Designing a nanobody against an actinomycete acylphosphatase

The site on this acylphosphatase from Actinomycetes poses a mixed chemical problem. Its mostly helical surface places acidic side chains and arginines around a patch of leucine, proline and alanine. A binder has to cover the nonpolar part without stranding the charges beside it.

Target sequence: MADQSADRPAPSRGCTTGRLLRVSGRVQGVFFRASTQSEAEDLSLTGWVRNTDQGDVEVLIGGQGPAVDALIRWCHRGPEKARVDHVDERGATDEELASLPASGFEIRR

Starting nanobody: QVQLVESGGGLVQAGGSLRLSCAASGSISNILVMGWYRQAPGKQRELVATIDFAGSTKYADSVKGRFTISRDNAKNTVYLQMNSLKPEDTAVYYCRHILAAPPGVIRYWGQGTQVTVSS

Co-folded model of the target and the binder:
């Protein structure tokens, strides 16, 4: 694990890895977005999560690779009341990386 | 299994300093985030500071400029330097580590160390 002093500046958003997920199943109305936000904040990730009109949850995740991977694995399970059928995953586009919040993880419409 | 042991708490006068340490047992290879939380009587546990594996830090607004989180890779230890302490900093301070543990994460908490700041 890399040693870092507390007086180092924090990395800017969009620093290493960006991924977009589309999560399908019984995933709306089960606290998926709130739970994703909580997990992402614990993992020091930036990004957003939203419900889609098609009944899916869409998640844009930015941050350090291992932490991004951990959130993706969590999304395959989701919160207790969710039933996750599929997680479609791709690399974020340059526009999506530029659109990541500077900090924090947002719930969007 | 990982066991976290906090040390460095105690009684200190307002304006003073303390340094908390949190040592992890065994070898830890999959640490994602380390942090300090605190809980004052009658209040919810709150985040104080975190440091991720890349060294990025985050602080509660109430402690910015006064507290510094750091880590020692060789000892698997995280520190919280607390300067300019105030009575409202009085709380039990908890260390927490989050490790990757597919298919998810594991959160480890220490037992807590009391910090009491007298006026």
């Amino acid at each position: 694990m890399a040693d870092q002093s507390a007086d180092r500046p924090a990395p800017s958003r969009g620093c290493t890895t960006g991924r977009l997920l589309r999560v399908s199943g019984r995933v709306q109305g089960v606290f998926f977005r709130a739970s994703t936000q909580s997990e992402a904040e614990d993992l020091s990730l930036t990004g957003w999560v939203r419900n889609t009109d098609q009944g899916d949850v869409e998640v844009l995740i930015g941050g350090q690779g291992p932490a991004v991977d951990a959130l993706i694995r969590w999304c395959h399970r989701g919160p207790e009341k969710a039933r996750v059928d599929h997680v479609d995953e791709r690399g974020a586009t340059d526009e999506e990386l530029a659109s990541l919040p500077a900090s924090g993880f947002e719930i969007r419409r | 299994q990982v066991q976290l042991v906090e040390s460095g708490g105690g009684l200190v006068q307002a304006g003073g300093s303390l340094r908390l340490s949190c040592a992890a047992s065994g070898s830890i290879s999959n640490i994602l985030v380390m942090g300090w939380y605190r809980q004052a009587p009658g209040k919810q546990r709150e985040l104080v500071a975190t440091i991720d594996f890349a060294g990025s830090t985050k602080y509660a607004d109430s402690v910015k400029g006064r507290f510094t989180i750091s880590r020692d890779n060789a000892k698997n230890t995280v520190y919280l330097q607390m300067n300019s302490l105030k009575p409202e900093d009085t709380a039990v301070y908890y260390c927490r580590h989050i490790l990757a543990a597919p298919p998810g994460v594991i959160r480890y908490w220490g037992q807590g160390t009391q910090v009491t700041v007298s006026s």

Structures and binding outcomes here all come from computer prediction, and none has been measured. Residues are numbered sequentially along each chain, not by an antibody scheme. Each step mutates the template, the best nanobody so far.

At the start, the binder's Leu32 and Val33 in CDR1 rest on target Leu43, and its Phe53 and Ala54 in CDR2 on target Gln64. CDR3 reaches the target's charged residues Glu39, Asp42 and Arg73.

1. Q: What does L32S/D52L do? A: It is predicted to diminish binding sharply, and no reliable pose emerges. Leu32 in CDR1 covered target Leu43 and Pro66, a job for which serine is small and polar. Asp52 in CDR2 only grazed target Ser44 and Gln64. Lost nonpolar packing is a plausible cause, but either mutation could be responsible.

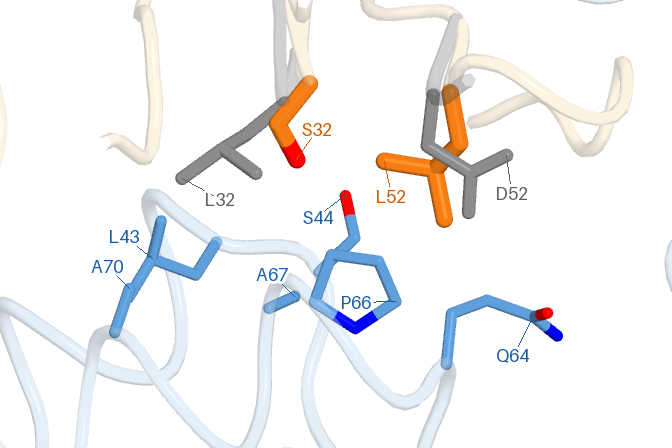
L32S/D52L laid onto the template's pose near target Leu43, Ser44, Gln64 and Pro66, with old side chains gray, new ones orange and target residues blue. Dashes in these pictures mark polar contacts in a single prediction; the text counts only contacts that most of the models share.

2. Q: How does R96G/V105M fare, with both mutations in CDR3? A: It is a far poorer predicted binder, with no dependable pose. Glycine cannot replace the salt bridge from Arg96 to target Asp42. Methionine also lengthens position 105, where valine brushed target Glu39, Leu43 and Ala70, so lost charge pairing and crowding are both possible.

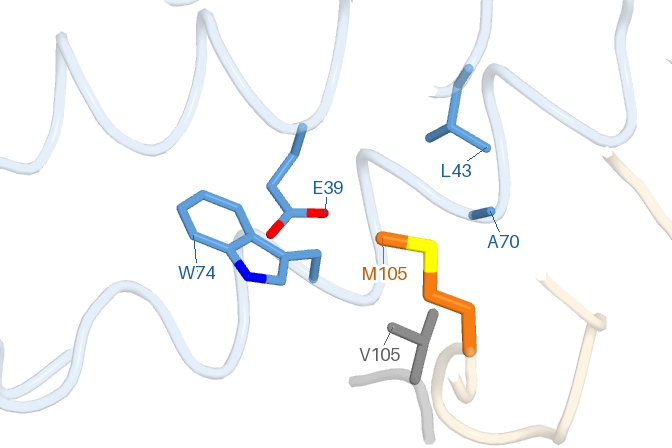
V105M beside target Glu39, Leu43, Ala70 and Trp74.

3. Q: What about R96K? A: Predicted binding is about unchanged, and the template stays. Lysine keeps the salt bridge to target Asp42, suggesting that either positive side chain can serve. The pose shifts: binder Lys58 pairs with target Glu41 and binder Ala100 meets target Pro66, while binder Pro102 leaves target Arg73.

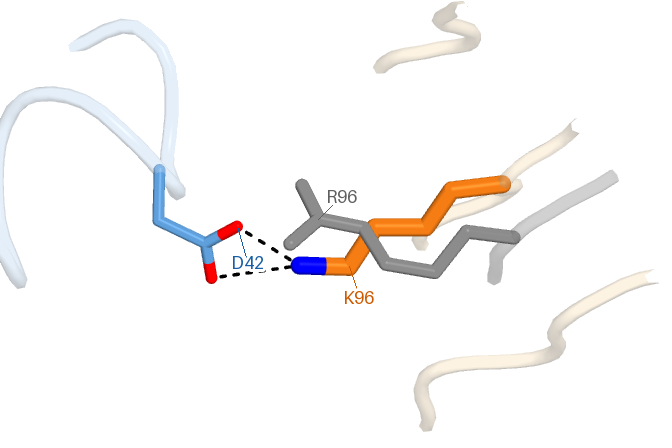
R96K beside target Asp42.

4. Q: What follows from I98H in CDR3? A: This mutation is predicted to destabilize the complex severely. Ile98 lay against target Asp42, and with histidine the nanobody finds no convincing pose. A flat, polar ring probably fits this space less well than a branched aliphatic side chain, even beside an acid.

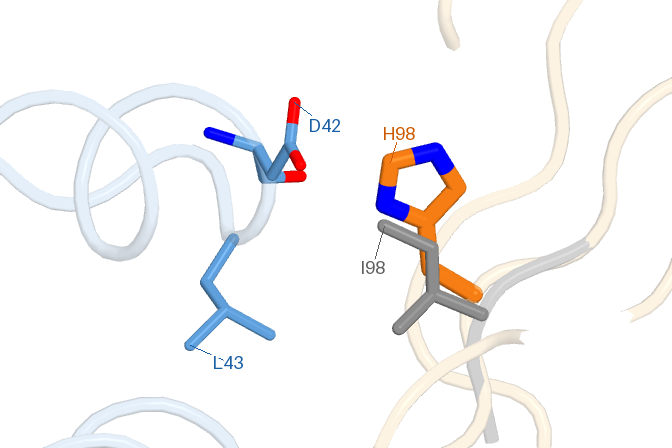
I98H laid onto the template's pose near target Asp42 and Leu43.

5. Q: How does D52Y/S56G affect the design? A: The pair is predicted to diminish binding greatly, leaving the pose uncertain. In CDR2, Asp52 only skimmed target Ser44 and Gln64, and Ser56 target Ala10, so lost contacts explain little. Tyrosine may be too bulky, or glycine may loosen the loop.

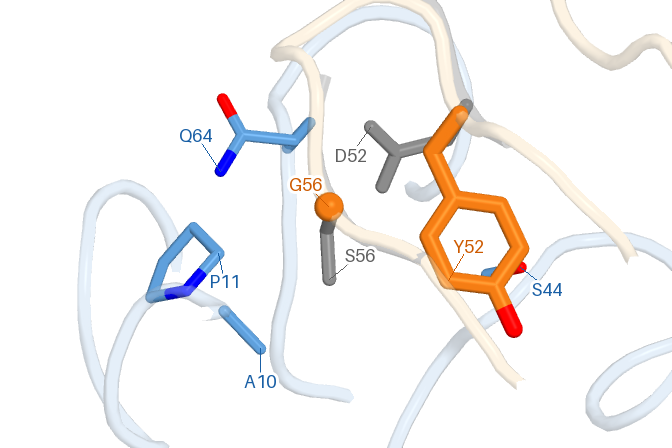
D52Y/S56G laid onto the template's pose near target Ala10, Ser44 and Gln64.

6. Q: What does P103Y do in CDR3? A: It is predicted to boost binding and becomes the template. Proline hardly reached target Arg73, Trp74 and Arg77, whereas tyrosine lies against Arg77, and aromatic rings generally suit arginine's flat, charged end. The pose shifts too: binder Ala101 gains a backbone hydrogen bond to target Arg73 and binder Val105 settles on target Leu43, while binder Pro102 leaves Arg73. The benefit may come from both the ring and this reseating.

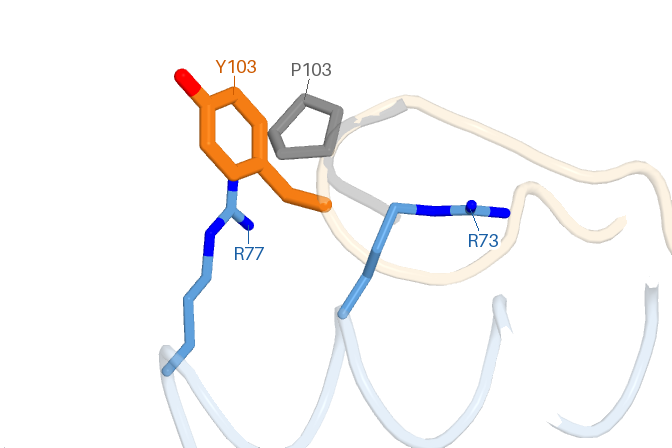
P103Y beside target Arg73 and Arg77, with the old binder laid onto the new pose.

7. Q: How does F53I/A54G fare in CDR2? A: It is a better predicted binder, and both mutations are carried forward. Phe53 has no lasting target contact in the outgoing template, but isoleucine nestles against target Gln64 and Pro66. Glycine gives up most of alanine's contact with Gln64. The smaller pair may let the loop sit more closely, though their contributions cannot be separated.

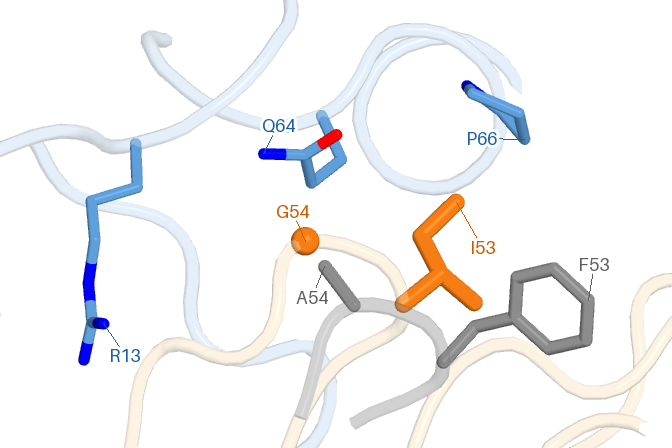
F53I/A54G beside target Arg13, Gln64 and Pro66.

8. Q: What happens with D52S/G54K? A: Predicted binding falls steeply, and no trustworthy pose remains. Both original residues sat lightly against target Gln64. Lysine adds length and charge where there was no side chain, while serine removes a carboxylate that may help organize CDR2. The slight contacts do not say which matters.

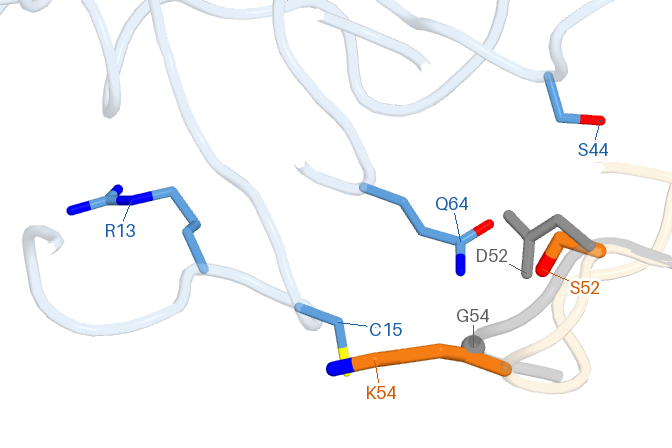
D52S/G54K near target Arg13, Cys15, Ser44 and Gln64.

9. Q: And with G54L/I98W? A: The complex is predicted to be much less stable, with no well-defined pose. Both mutations add bulk, one beside target Gln64 and one where Ile98 met target Asp42. Step 4 makes a ring at position 98 suspect, but leucine could also crowd CDR2.

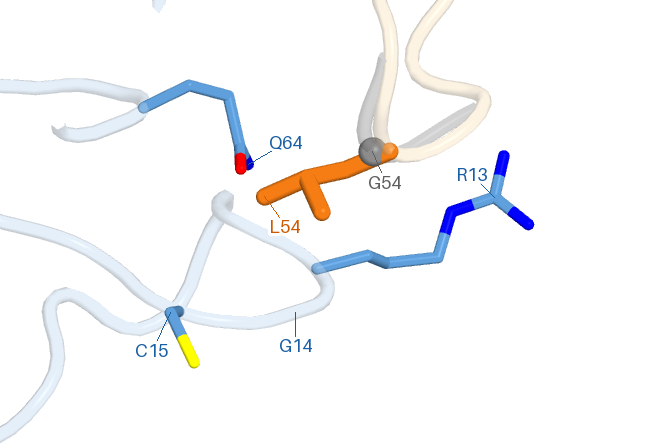
G54L laid onto the template's pose near target Arg13, Gly14, Cys15 and Gln64.

10. Q: What does A101N/V105S do in CDR3? A: It is predicted to stabilize the complex and becomes the template. Asn101 keeps the backbone hydrogen bond to target Arg73, while Ser105 trades valine's packing on target Leu43 for glancing contacts. Elsewhere, binder Gly104 gains a backbone hydrogen bond to Arg73, and binder Arg107 now packs against target Asp42. The loop seems to settle better as a whole, and neither mutation can be credited alone.

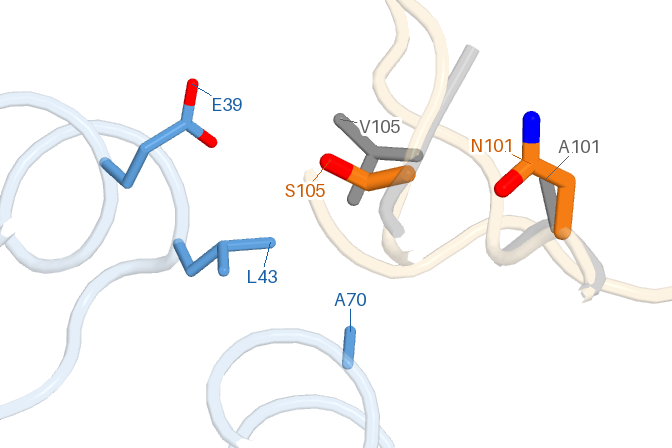
A101N/V105S with target Glu39, Leu43 and Ala70.

11. Q: How does I31L fare in CDR1? A: It is an equally good predicted binder, more or less, and is not adopted. Neither side chain contacts the target consistently, so this swap between similar nonpolar residues probably leaves the interface alone.

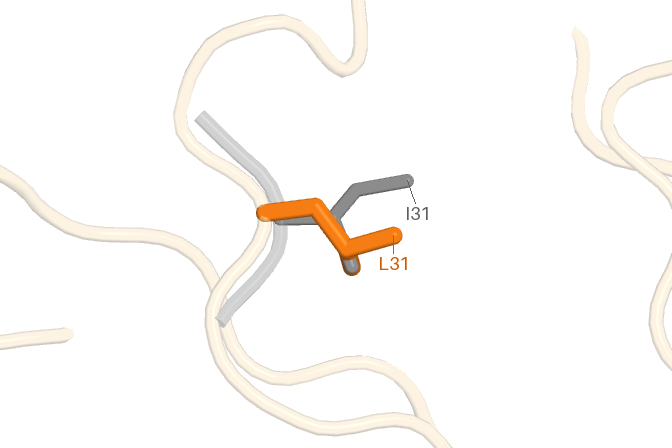
I31L with the old binder laid onto the new pose and no target residue close enough to draw.

12. Q: What about M34S/I106V? A: Predicted binding holds roughly level, and the template stands. Positions 34 in CDR1 and 106 in CDR3 make no sustained target contact before or after, which may be why both can shrink.

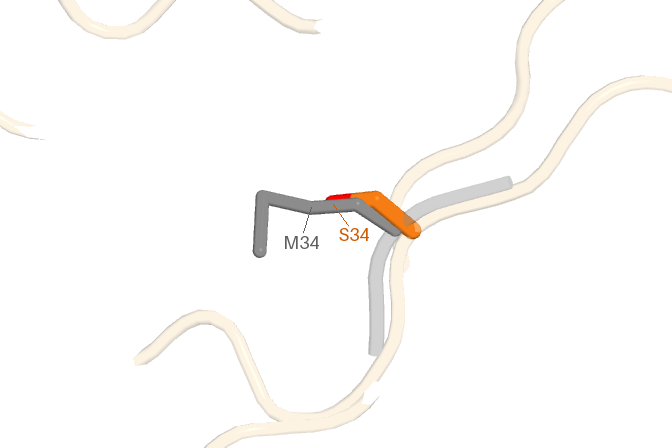
M34S, with no target residue close enough to draw.

13. Q: What follows from G54T/R107H? A: The pair is predicted to diminish binding markedly. Thr54 packs on target Gln64, which glycine only brushed. In CDR3, His107 still lies against target Asp42 but loses arginine's salt bridges to Glu39 and Asp42. Histidine is shorter and mostly neutral, making lost charge pairing the likely cause, although threonine may contribute.

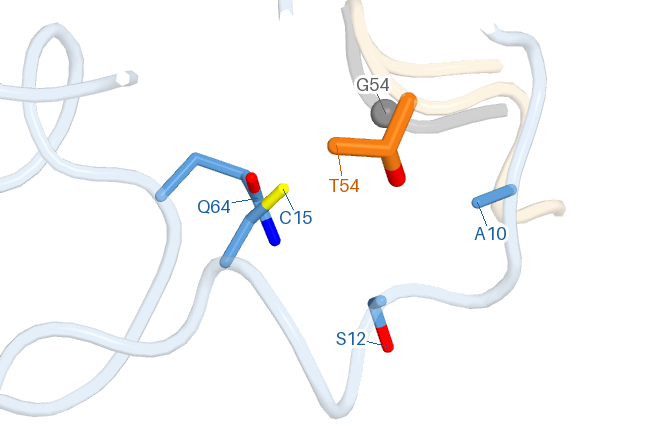
G54T near target Ala10, Ser12, Cys15 and Gln64, with the old binder laid onto the new pose.

14. Q: How does S56L/I98R fare? A: It is a poorer predicted binder and is set aside. Arg98 forms salt bridges to target Glu39 and Asp42 and packs on Asp42 and Leu43, while Leu56 just reaches target Ser44. However, binder Arg107 loses its packing on Asp42. The new arginine may compete for acids that binder Arg96 and Arg107 already serve, though leucine's part is unresolved.

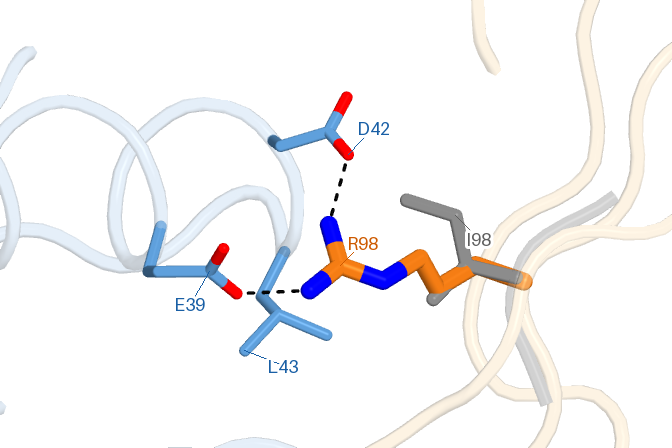
I98R beside target Glu39, Asp42 and Leu43.

15. Q: What does D52R/R107H do? A: It is predicted to destabilize the complex greatly, and no clear pose is found. Histidine again replaces the arginine that bridged target Glu39 and Asp42. A pose survived that swap in step 13, so reversing the charge at position 52, near target Ser44 and Gln64, may add harm.

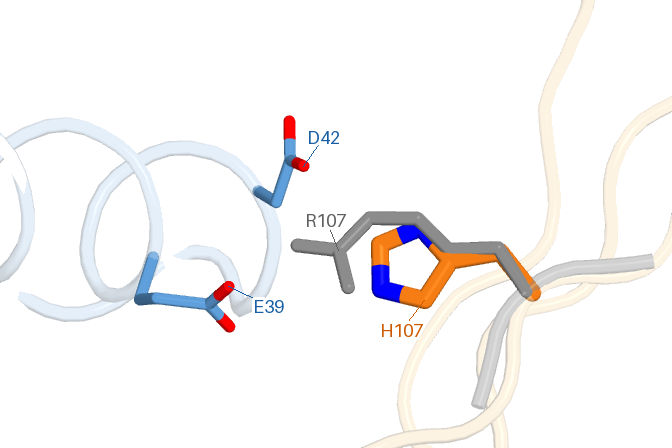
R107H laid onto the template's pose near target Glu39 and Asp42.

16. Q: What happens with S56R/Y103W? A: Predicted binding hardly moves, so the template is retained. Tryptophan rests on target Arg77 as tyrosine did, suggesting that either ring suits it. Arg56 adds a hydrogen bond to the backbone of target Ala102, where serine had no regular contact, but the pair brings no net benefit.

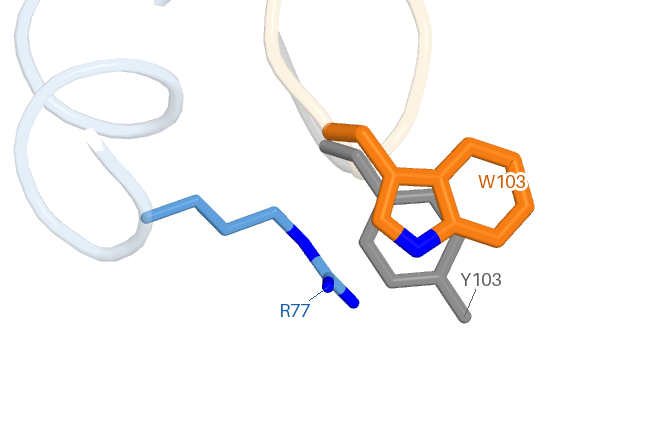
Y103W beside target Arg77.

17. Q: How does G104A fare in CDR3? A: It is a much poorer predicted binder. Glycine's backbone hydrogen bond to target Arg73 disappears, and alanine merely grazes target Arg77. The added methyl may crowd the target helix or disfavor a backbone bend that glycine adopts easily.

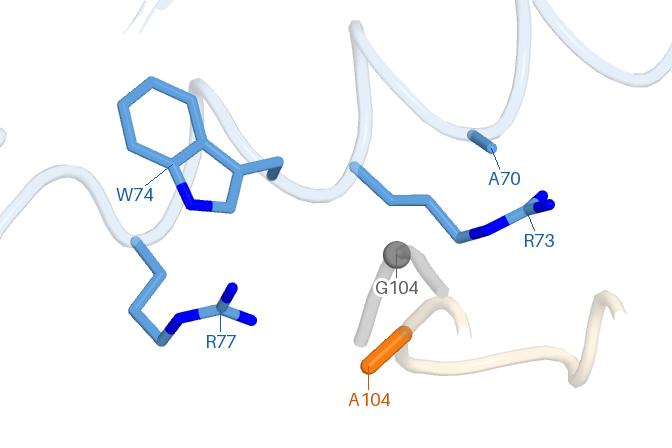
G104A near target Ala70, Arg73, Trp74 and Arg77.

18. Q: What about I31L/N101S? A: The predicted complex is about as stable as before, and the template stays. Leu31 again lacks a persistent contact. Ser101 keeps the hydrogen bond to target Arg73, as a backbone interaction can. Binder Gly104 loses its own bond to Arg73 at no evident cost, so that bond alone probably does not explain step 17.

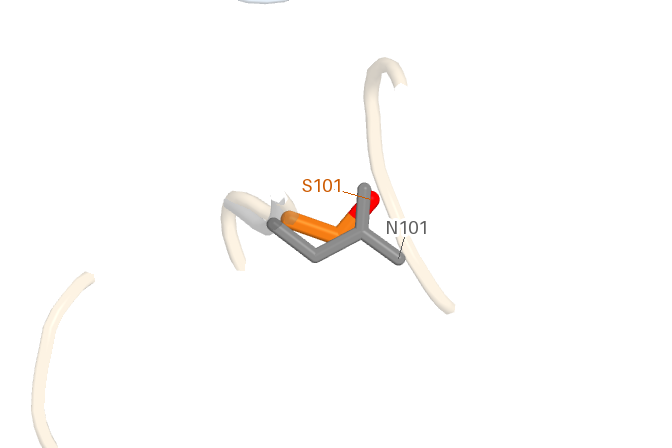
N101S, with no target residue close enough to draw.

19. Q: What does G104K/R107P do? A: It is predicted to diminish binding drastically, with no credible pose. Lysine puts a long, positive side chain where glycine approached target Arg73. Proline cannot bridge target Glu39 and Asp42, and it constrains the backbone. Either mutation could account for the loss.

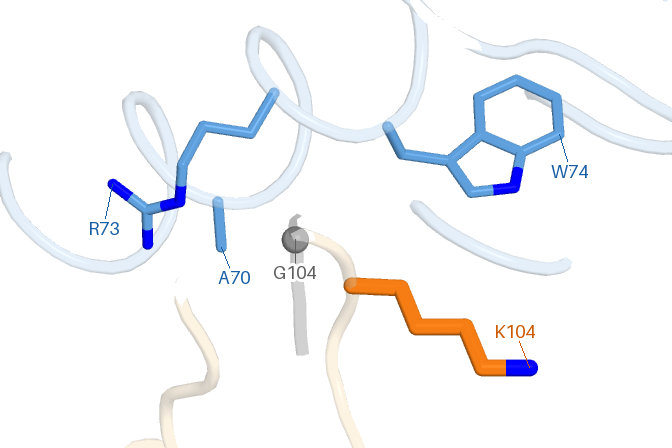
G104K near target Ala70, Arg73 and Trp74.

The best design is the template from step 10, carrying F53I/A54G/A101N/P103Y/V105S. It is a far better predicted binder than the starting nanobody, and its interface is modelled with confidence.

Final nanobody: QVQLVESGGGLVQAGGSLRLSCAASGSISNILVMGWYRQAPGKQRELVATIDIGGSTKYADSVKGRFTISRDNAKNTVYLQMNSLKPEDTAVYYCRHILANPYGSIRYWGQGTQVTVSS

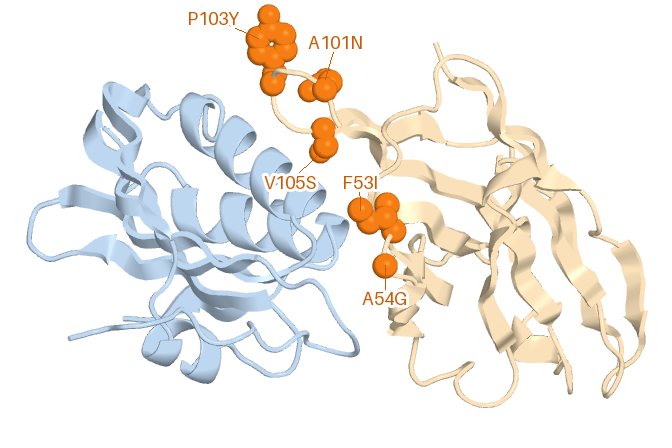
The whole final complex, with the target pale blue, the binder pale orange and side chains that differ from the start as orange spheres.

What does this target want from a binder? The predictions favor aliphatic side chains over its nonpolar patch: binder Leu32 on target Leu43, Pro66 and Ala67, Val33 on Leu43, and Ile53 on Gln64 and Pro66. For the target's acids, they favor arginine or lysine at binder position 96 against Asp42, Arg107 bridging Glu39 and Asp42, and isoleucine at 98. For its arginines, they favor an aromatic ring at binder position 103 against Arg77 and a CDR3 backbone that can hydrogen-bond to Arg73. Position 101 accepts several small or polar residues, while 104 needs glycine.

The predictions argue against histidine at 98 and even alanine at 104. More tentatively, since these mutations came only in pairs, they disfavor replacing Asp52, placing anything larger than alanine at 54, putting tryptophan or arginine at 98, and removing the positive charge at 96 or 107. Extra contacts alone do not ensure better predicted binding.